# Editing a minibinder against an archaeal helix-turn-helix protein

The target is an HxlR-type helix-turn-helix domain protein from the archaeal group Nitrososphaerota. Its site is a mostly helical surface, with hydrophobic side chains bordered by polar and charged ones.

Target sequence: MDDGDFVIFLRMLSKKGFLETLFHINDKKDVHYNELQKYLMKKKIVSSQASVTIILNGLTNLGLLDRFIIDGKPPRTSYSISKAGKSVLTQLSNLKKTL

Starting binder, 88 residues: NMTFKEKIAERYKKQLKEEGKVELAENASAKEAFILTLIELDEMDEEEEEEEEEEEAKMDPGQRVYNRLKREGGYTEEELNAAYELAQ

Folding the sequences together gives this model.
């Protein structure tokens, strides 16, 4: 990854709700969409359901979350932290120790 | 070996297909798909800011400062309360 791409990655990661959502999913492991929506809106991390969807899509598109469908009536979308997502959080923890 | 932007573009196209926007996903270049990702995030920021401004219009100055710092995160309750009092 060159420096320009890394700056873009950091900007995307620092958007409203991104890190908070990533931390929450890492703590809870497998989390359904409706539970994430409830958590993020109750904590006032975002003000709308559309923002919840954009954040989850954004983190998935960054490769930091794994999305999967749990069969049912209705089917439910669930999220877990990816291998890359866990590695990013570990490196952020190490950076915090340095600062 | 795919670049960072190409990986995001590919995943965004997968998202578009899941949303039923198959024609857009198949016709968009990698560059276009990456840019659409950025536009979607920017639109979220604008919408969230508008909602915050509407709520803040109903607040006194101390409440506005308290609310803004709380949204930024990283401040203690003591710091937030001090900001409220100083802005009154």
């Amino acid at each position: 990854m060159d420096d320009g791409d890394f700056v873009i990655f950091l900007r995307m990661l620092s958007k409203k709700g991104f890190l908070e959502t990533l931390f929450h999913i890492n703590d809870k492991k497998d989390v359904h969409y409706n539970e994430l929506q409830k958590y993020l809106m109750k904590k006032k991390i975002v003000s709308s359901q559309a923002s919840v969807t954009i954040i989850l899509n954004g983190l998935t598109n960054l490769g930091l979350l794994d999305r999967f469908i749990i069969d049912g009536k209705p089917p439910r979308t669930s999220y877990s932290i990816s291998k890359a997502g866990k590695s990013v959080l570990t490196q952020l923890s190490n950076l915090k120790k340095t600062l | 070996n795919m670049t960072f932007k190409e990986k995001i573009a590919e995943r965004y196209k997968k998202q578009l297909k899941e949303e039923g926007k198959v024609e857009l996903a198949e016709n968009a270049s990698a560059k276009e798909a990456f840019i659409l990702t950025l536009i979607e995030l920017d639109e979220m920021d604008e919408e969230e800011e508008e909602e915050e401004e509407e709520e803040e219009a109903k607040m006194d100055p101390g409440q506005r400062v308290y609310n803004r710092l709380k949204r930024e995160g990283g401040y203690t309750e003591e710091e937030l309360n001090a900001a409220y009092e100083l802005a009154q």

The binder met this site mainly through helices 1 and 3. A script chose the edits, and each variant was made from and compared with the template, the best design up to that point. All structures were computed, and every statement about binding is a prediction from a modelled interface, not a measurement.

## Helix 3 and its neighbours on helix 1

The first variant combined E18D and E40Q. On helix 1, the binder's E18 had formed a salt bridge with target R67, while E40 on helix 3 lay against target I54. The pair ranked worse. The model could not place this binder reliably, so no new contacts could be read. Aspartate's shorter reach may have mattered, but the edits were not separated.

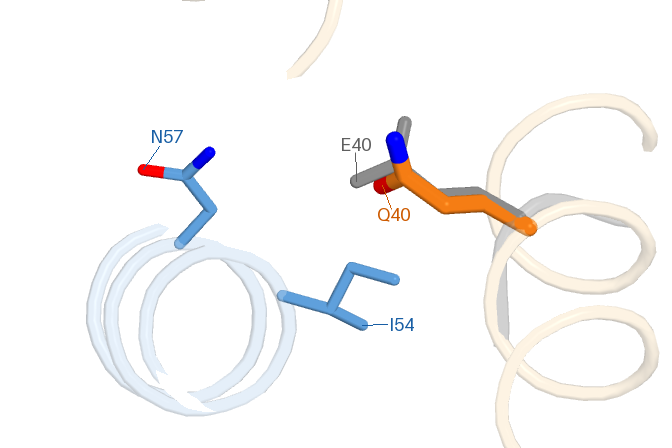
E40Q near target I54 and N57, with the old side chain in gray, the new one in orange and target residues in blue. Only one of the repeated predictions is pictured each time, with dashes for its possible hydrogen bonds; some don't hold up in repeat predictions, and the text doesn't count them.

L41E changed a helix 3 leucine that nestled among target M12, K15 and F18. This variant came out far behind in the prediction. Its position on the target was uncertain, but a charge beside methionine and phenylalanine would probably be costly, since it must shed water to sit there.

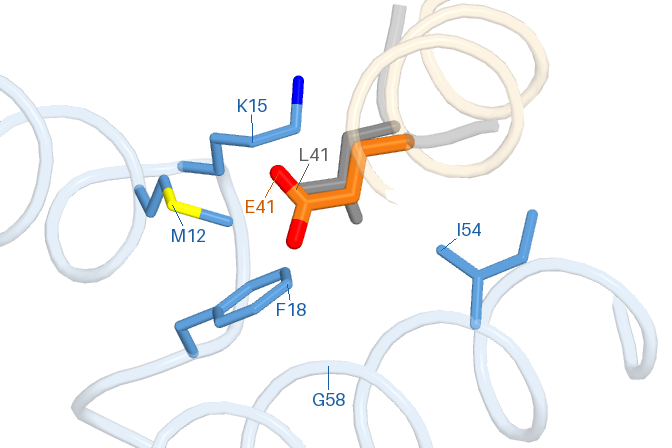
L41E with target M12, K15, F18, I54 and G58.

F34H and E52D altered opposite ends of helix 3, where F34 grazed target I8 and E52 paired with the charge of target K16. The variant ranked worse. With no dependable binding geometry, neither the more polar ring nor the shorter acid could be singled out.

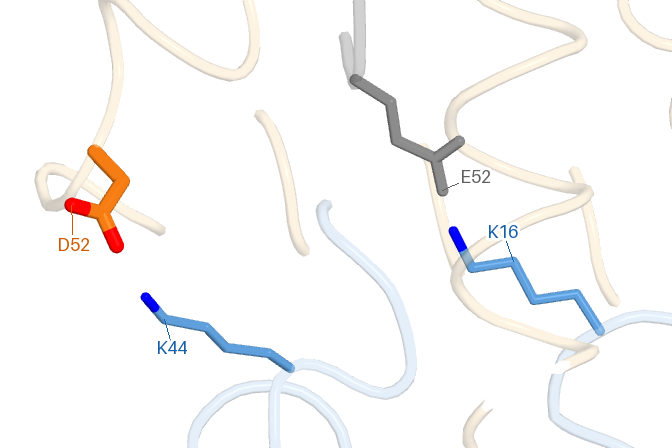
E52D near target K16 and K44, with the variant laid onto the earlier design's pose.

Next came Q15R with M44E. The binder's Q15 had touched target N57 and hydrogen-bonded to N61, and its M44 rested on target S51, I54 and I55. The modelled interface deteriorated sharply. No trustworthy arrangement emerged, though placing an acid against isoleucines was a plausible cause.

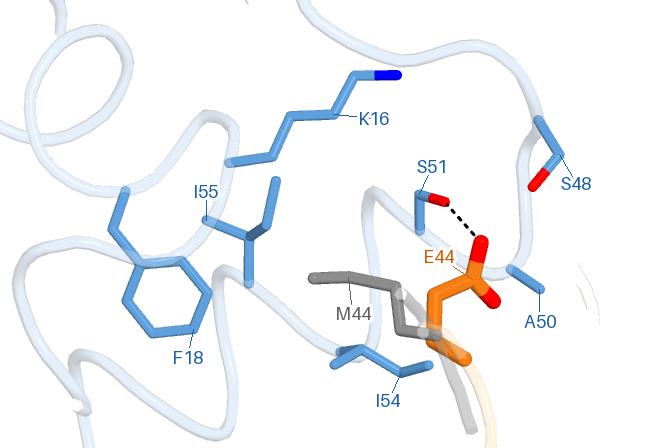
M44E with target K16, F18, S48, A50, S51, I54 and I55.

D45Q replaced a helix 3 aspartate that formed a salt bridge with target K15. It was predicted to strengthen binding and became the template. The glutamine hydrogen-bonded to the backbone of target K16, while binder F34 settled against target I8 and binder L38 against M12. A longer side chain able to donate a hydrogen bond apparently suited this loop, and may have helped seat the whole helix.

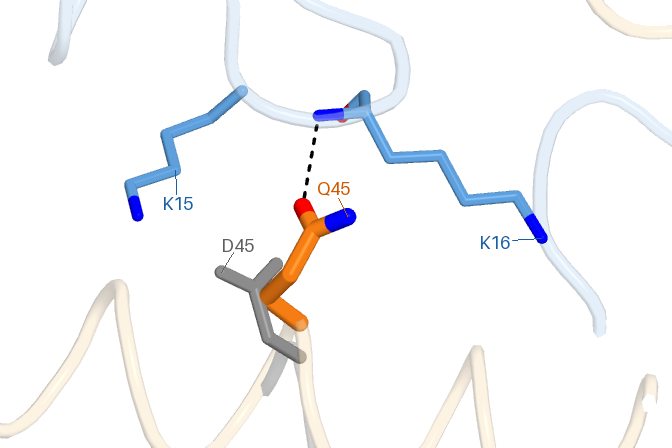
D45Q beside target K15 and K16.

E51P put proline into helix 3, at a glutamate that only brushed target S47. The variant ranked far worse. Proline made no lasting contact, binder Q45 lost its backbone hydrogen bond, and binder E52 lost its salt bridge to target K16. Proline lacks the amide hydrogen a helix needs, so it probably distorted the stretch carrying those residues.

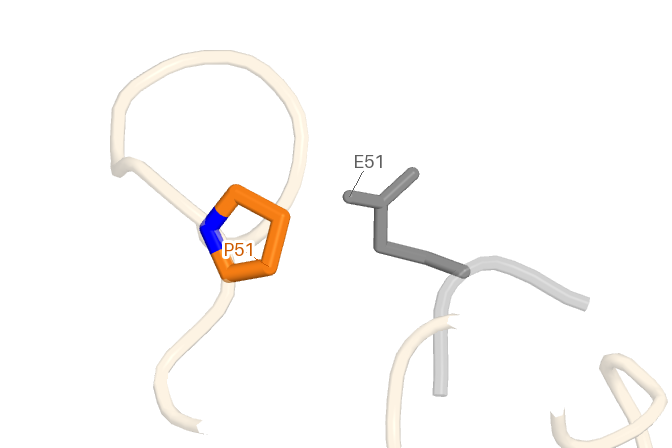
E51P, with the old binder laid onto the new pose and no target residue close enough to draw.

T37F was paired with E52D. The binder's T37 had scarcely reached target M12, and E52 held its salt bridge to target K16. The modelled interface improved, and both edits entered the template. F37 spread across target M12, G58 and N61, and D52 kept the bridge. Binder F34 shifted from target I8 to M12, and L41 lost touch with target K15. The ring probably filled space left open by the glycine, although no variant tested it alone.

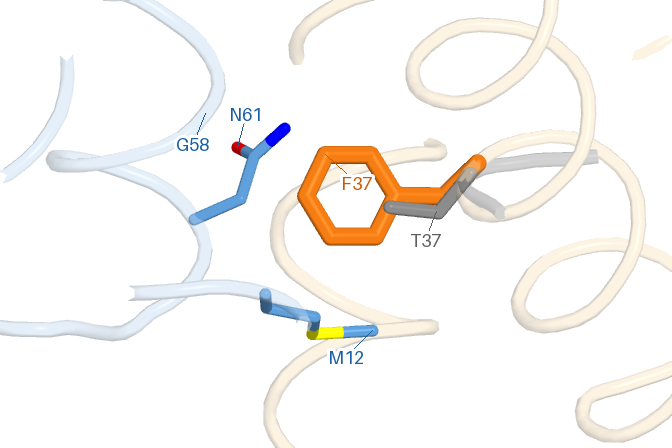
T37F with target M12, G58 and N61.

## Helix 1 and the edges of the site

F4L and F34Y changed two binder phenylalanines. F4, early in helix 1, had contacted target M1, D5, I8, F9 and L62, while F34 touched target M12. Together the edits were predicted to weaken binding, and the template stayed. L4 no longer reached I8 or L62, whereas Y34 still met M12. Binder L41 and Q45 gained contacts with target K15 and K16, but the K5 salt bridge to target D5 and the L38 contact with target M12 disappeared. Leucine may have been too small for this hydrophobic patch.

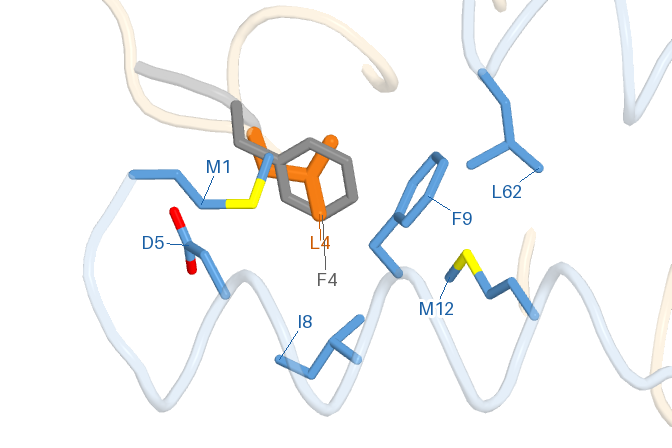
F4L with target M1, D5, I8, F9, M12 and L62.

Y12L and E18Y both lay on helix 1, where Y12 skimmed target N61 and E18 bridged to target R67. The prediction put this variant far behind. L12 remained marginal, Y18 leaned on target I69 instead, and binder R11 picked up target G63. Losing the charge pair may have hurt, as may removing a tyrosine that could have supported the binder's own fold.

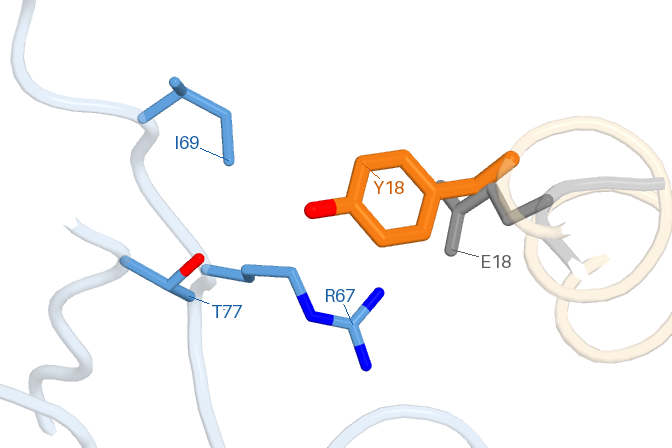
E18Y near target R67, I69 and T77.

R11L and R71F removed two binder arginines. R11 had lain along target N61 and hydrogen-bonded to its backbone, while R71 on helix 4 sat close to the like charge of target K16. This variant ranked worse. L11 still touched N61 but could not supply the hydrogen bond, and F71 met target K16 and I45. Any relief from charge repulsion was perhaps outweighed by the lost bond.

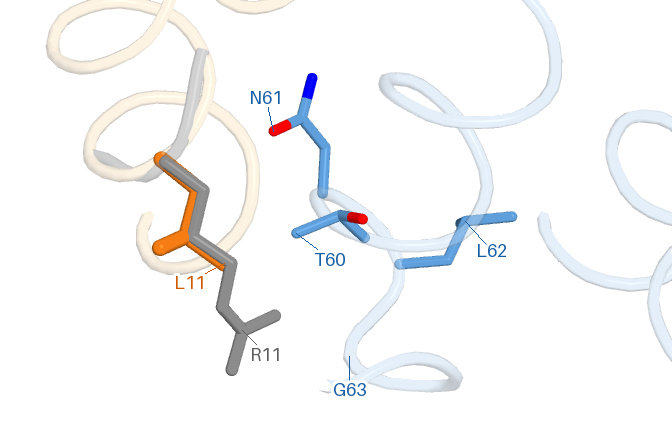
R11L with target T60, N61, L62 and G63.

## The middle of helix 3 and its flanks

M44E then appeared alone, replacing the methionine that covered target S51, I54 and I55. It was predicted to weaken binding greatly. The glutamate hydrogen-bonded to S51 and still touched I54, but lost I55. Nearby, binder L41 slipped from target F18 toward K15, Q45 moved its hydrogen bond from the target K16 backbone to K15, and E48 stopped packing against K16. This edit was enough by itself to cause a large drop, probably because one hydrogen bond could not pay for burying a charge.

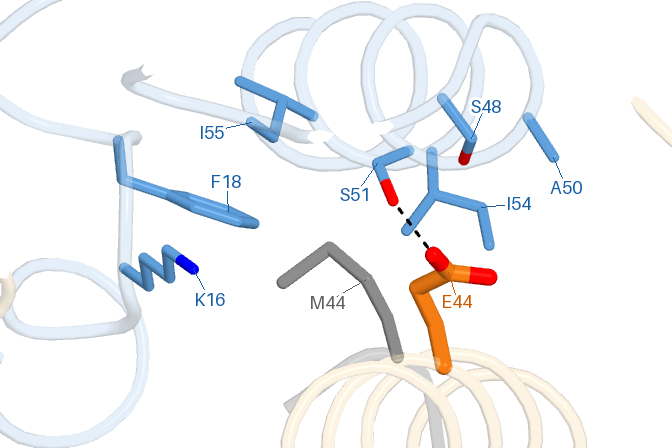
M44E as a single edit, with target K16, F18, S48, A50, S51, I54 and I55.

L38E changed another hydrophobic residue of helix 3, one that leaned on target M12. The variant came out ahead in the prediction and became the template. E38 kept the M12 contact, binder L41 regained target K15, and binder R71 no longer crowded target K16. These shifts did not clearly explain the gain. Position 38 may be exposed enough for glutamate's carbons to touch methionine while its charge stays in water.

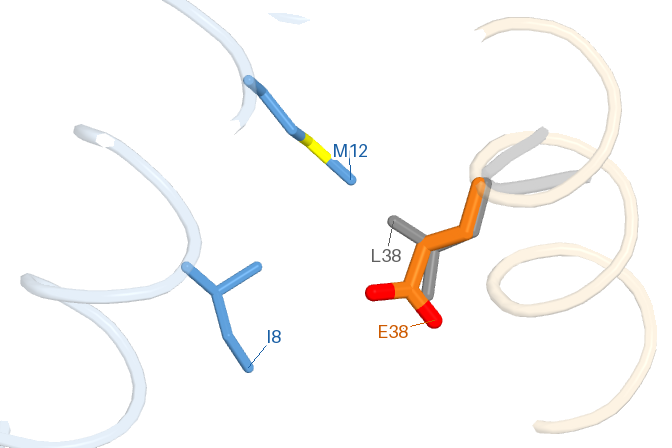
L38E beside target I8 and M12.

Q15Y came with D52E. Binder Q15 had touched target N57 and hydrogen-bonded to N61, and D52 was paired with target K16. The modelled interface deteriorated. Y15 retained N57 but lost the hydrogen bond, and binder M44 lost target I55. Since E52 preserved the salt bridge, the tyrosine seemed the likelier cause, perhaps fitting the asparagines less well than a flexible amide.

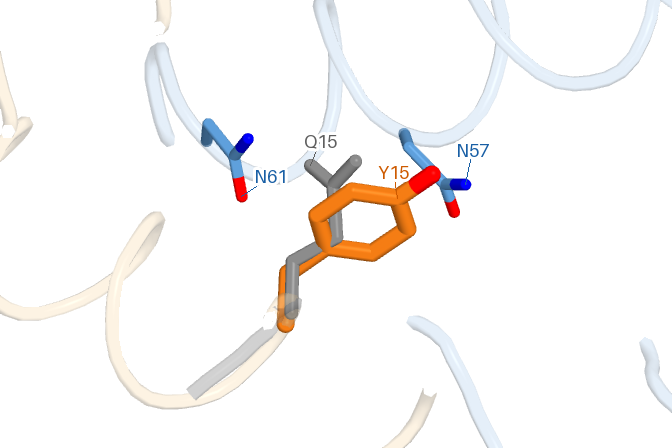
Q15Y with target N57 and N61.

E19Q and M44T changed a helix 1 glutamate that just reached target N57 and the methionine over target S51, I54 and I55. The variant ranked far worse. Q19 stayed peripheral, while T44 kept S51 and I54 but fell short of I55. Threonine is uncharged, so this hinted that position 44 needed length and hydrophobic bulk as well as neutrality. Its branched side chain also tends to suit helices poorly.

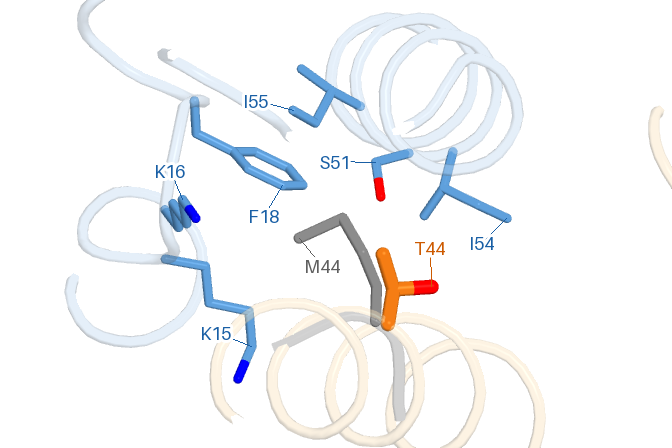
M44T with target K15, K16, F18, S51, I54 and I55.

E18W and L41M replaced the binder's acidic partner for target R67 and the leucine among target M12, K15 and F18. Predicted binding weakened. W18 lay against R67 and I69 without a salt bridge, and M41 kept K15 and F18 but lost M12. Binder M44 also moved from target I55 to F18. Either the missing charge pair or the rearranged hydrophobic packing could have been responsible.

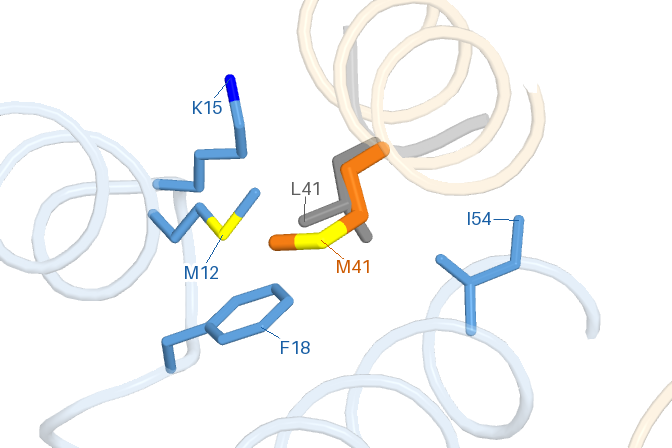
L41M with target M12, K15, F18 and I54.

Q45Y and D52Y placed tyrosines opposite the target's lysine loop. Q45 had touched target K15 and hydrogen-bonded to the K16 backbone, while D52 paired with the K16 side chain. This variant fell far behind in the prediction. Y45 touched both lysines and kept the backbone bond, but Y52 merely grazed target S47. Binder E38 gained a salt bridge to target R11, yet E40, M44 and E48 lost packing against target I54, I55 and K16 respectively, and binder R71 again neared K16. The lost charge pair and the added bulk may both have unsettled helix 3.

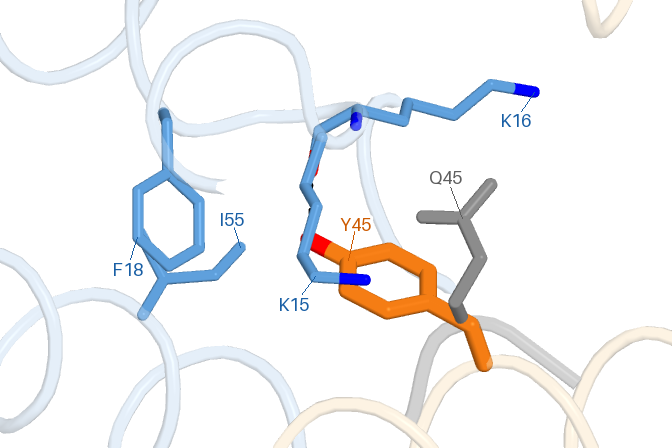
Q45Y with target K15, K16, F18 and I55.

## The interface as a whole

The best design was the template that emerged from L38E, carrying T37F, L38E, D45Q and E52D. It ranked far better than the start, and its interface was modelled with confidence.

Final binder sequence: NMTFKEKIAERYKKQLKEEGKVELAENASAKEAFILFEIELDEMQEEEEEEDEEEEAKMDPGQRVYNRLKREGGYTEEELNAAYELAQ

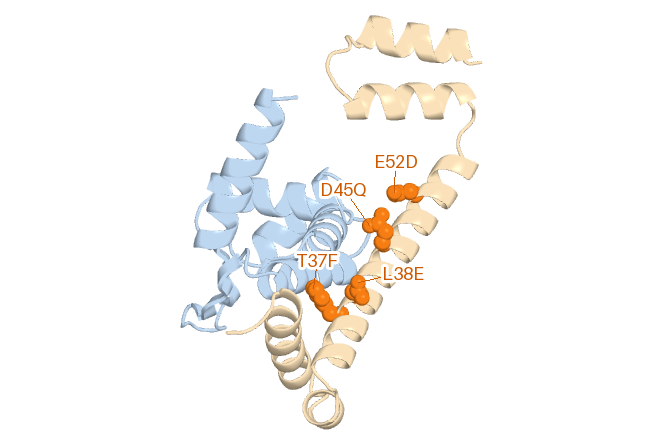
The final complex, with the target in pale blue, the binder in pale orange and side chains that differ from the start as orange spheres.

The predictions favored a hydrophobic centre on helix 3: leucine at binder position 41 against target M12 and F18, and a long nonpolar side chain at 44 reaching I54 and I55. The best design added an aromatic ring at 37 over target G58, while the neighbouring position 38 did better with glutamate than leucine.

At the target's lysine loop, the models preferred glutamine to aspartate at binder position 45, bonding to the K16 backbone. Acids surrounded it, with binder D42 pairing with target K15, E48 and D52 pairing with K16, and E48 also hydrogen-bonding to target S47 and S51.

On helix 1, the predictions favored keeping the large ring of F4, the hydrogen bonds from R11 and Q15 to target N61, and E18 opposite target R67, though each was only changed alongside another edit. They argued most clearly against an acid at binder position 41 or 44 and a proline at 51, and more tentatively against shortening residue 44 or trading salt bridges for aromatic rings.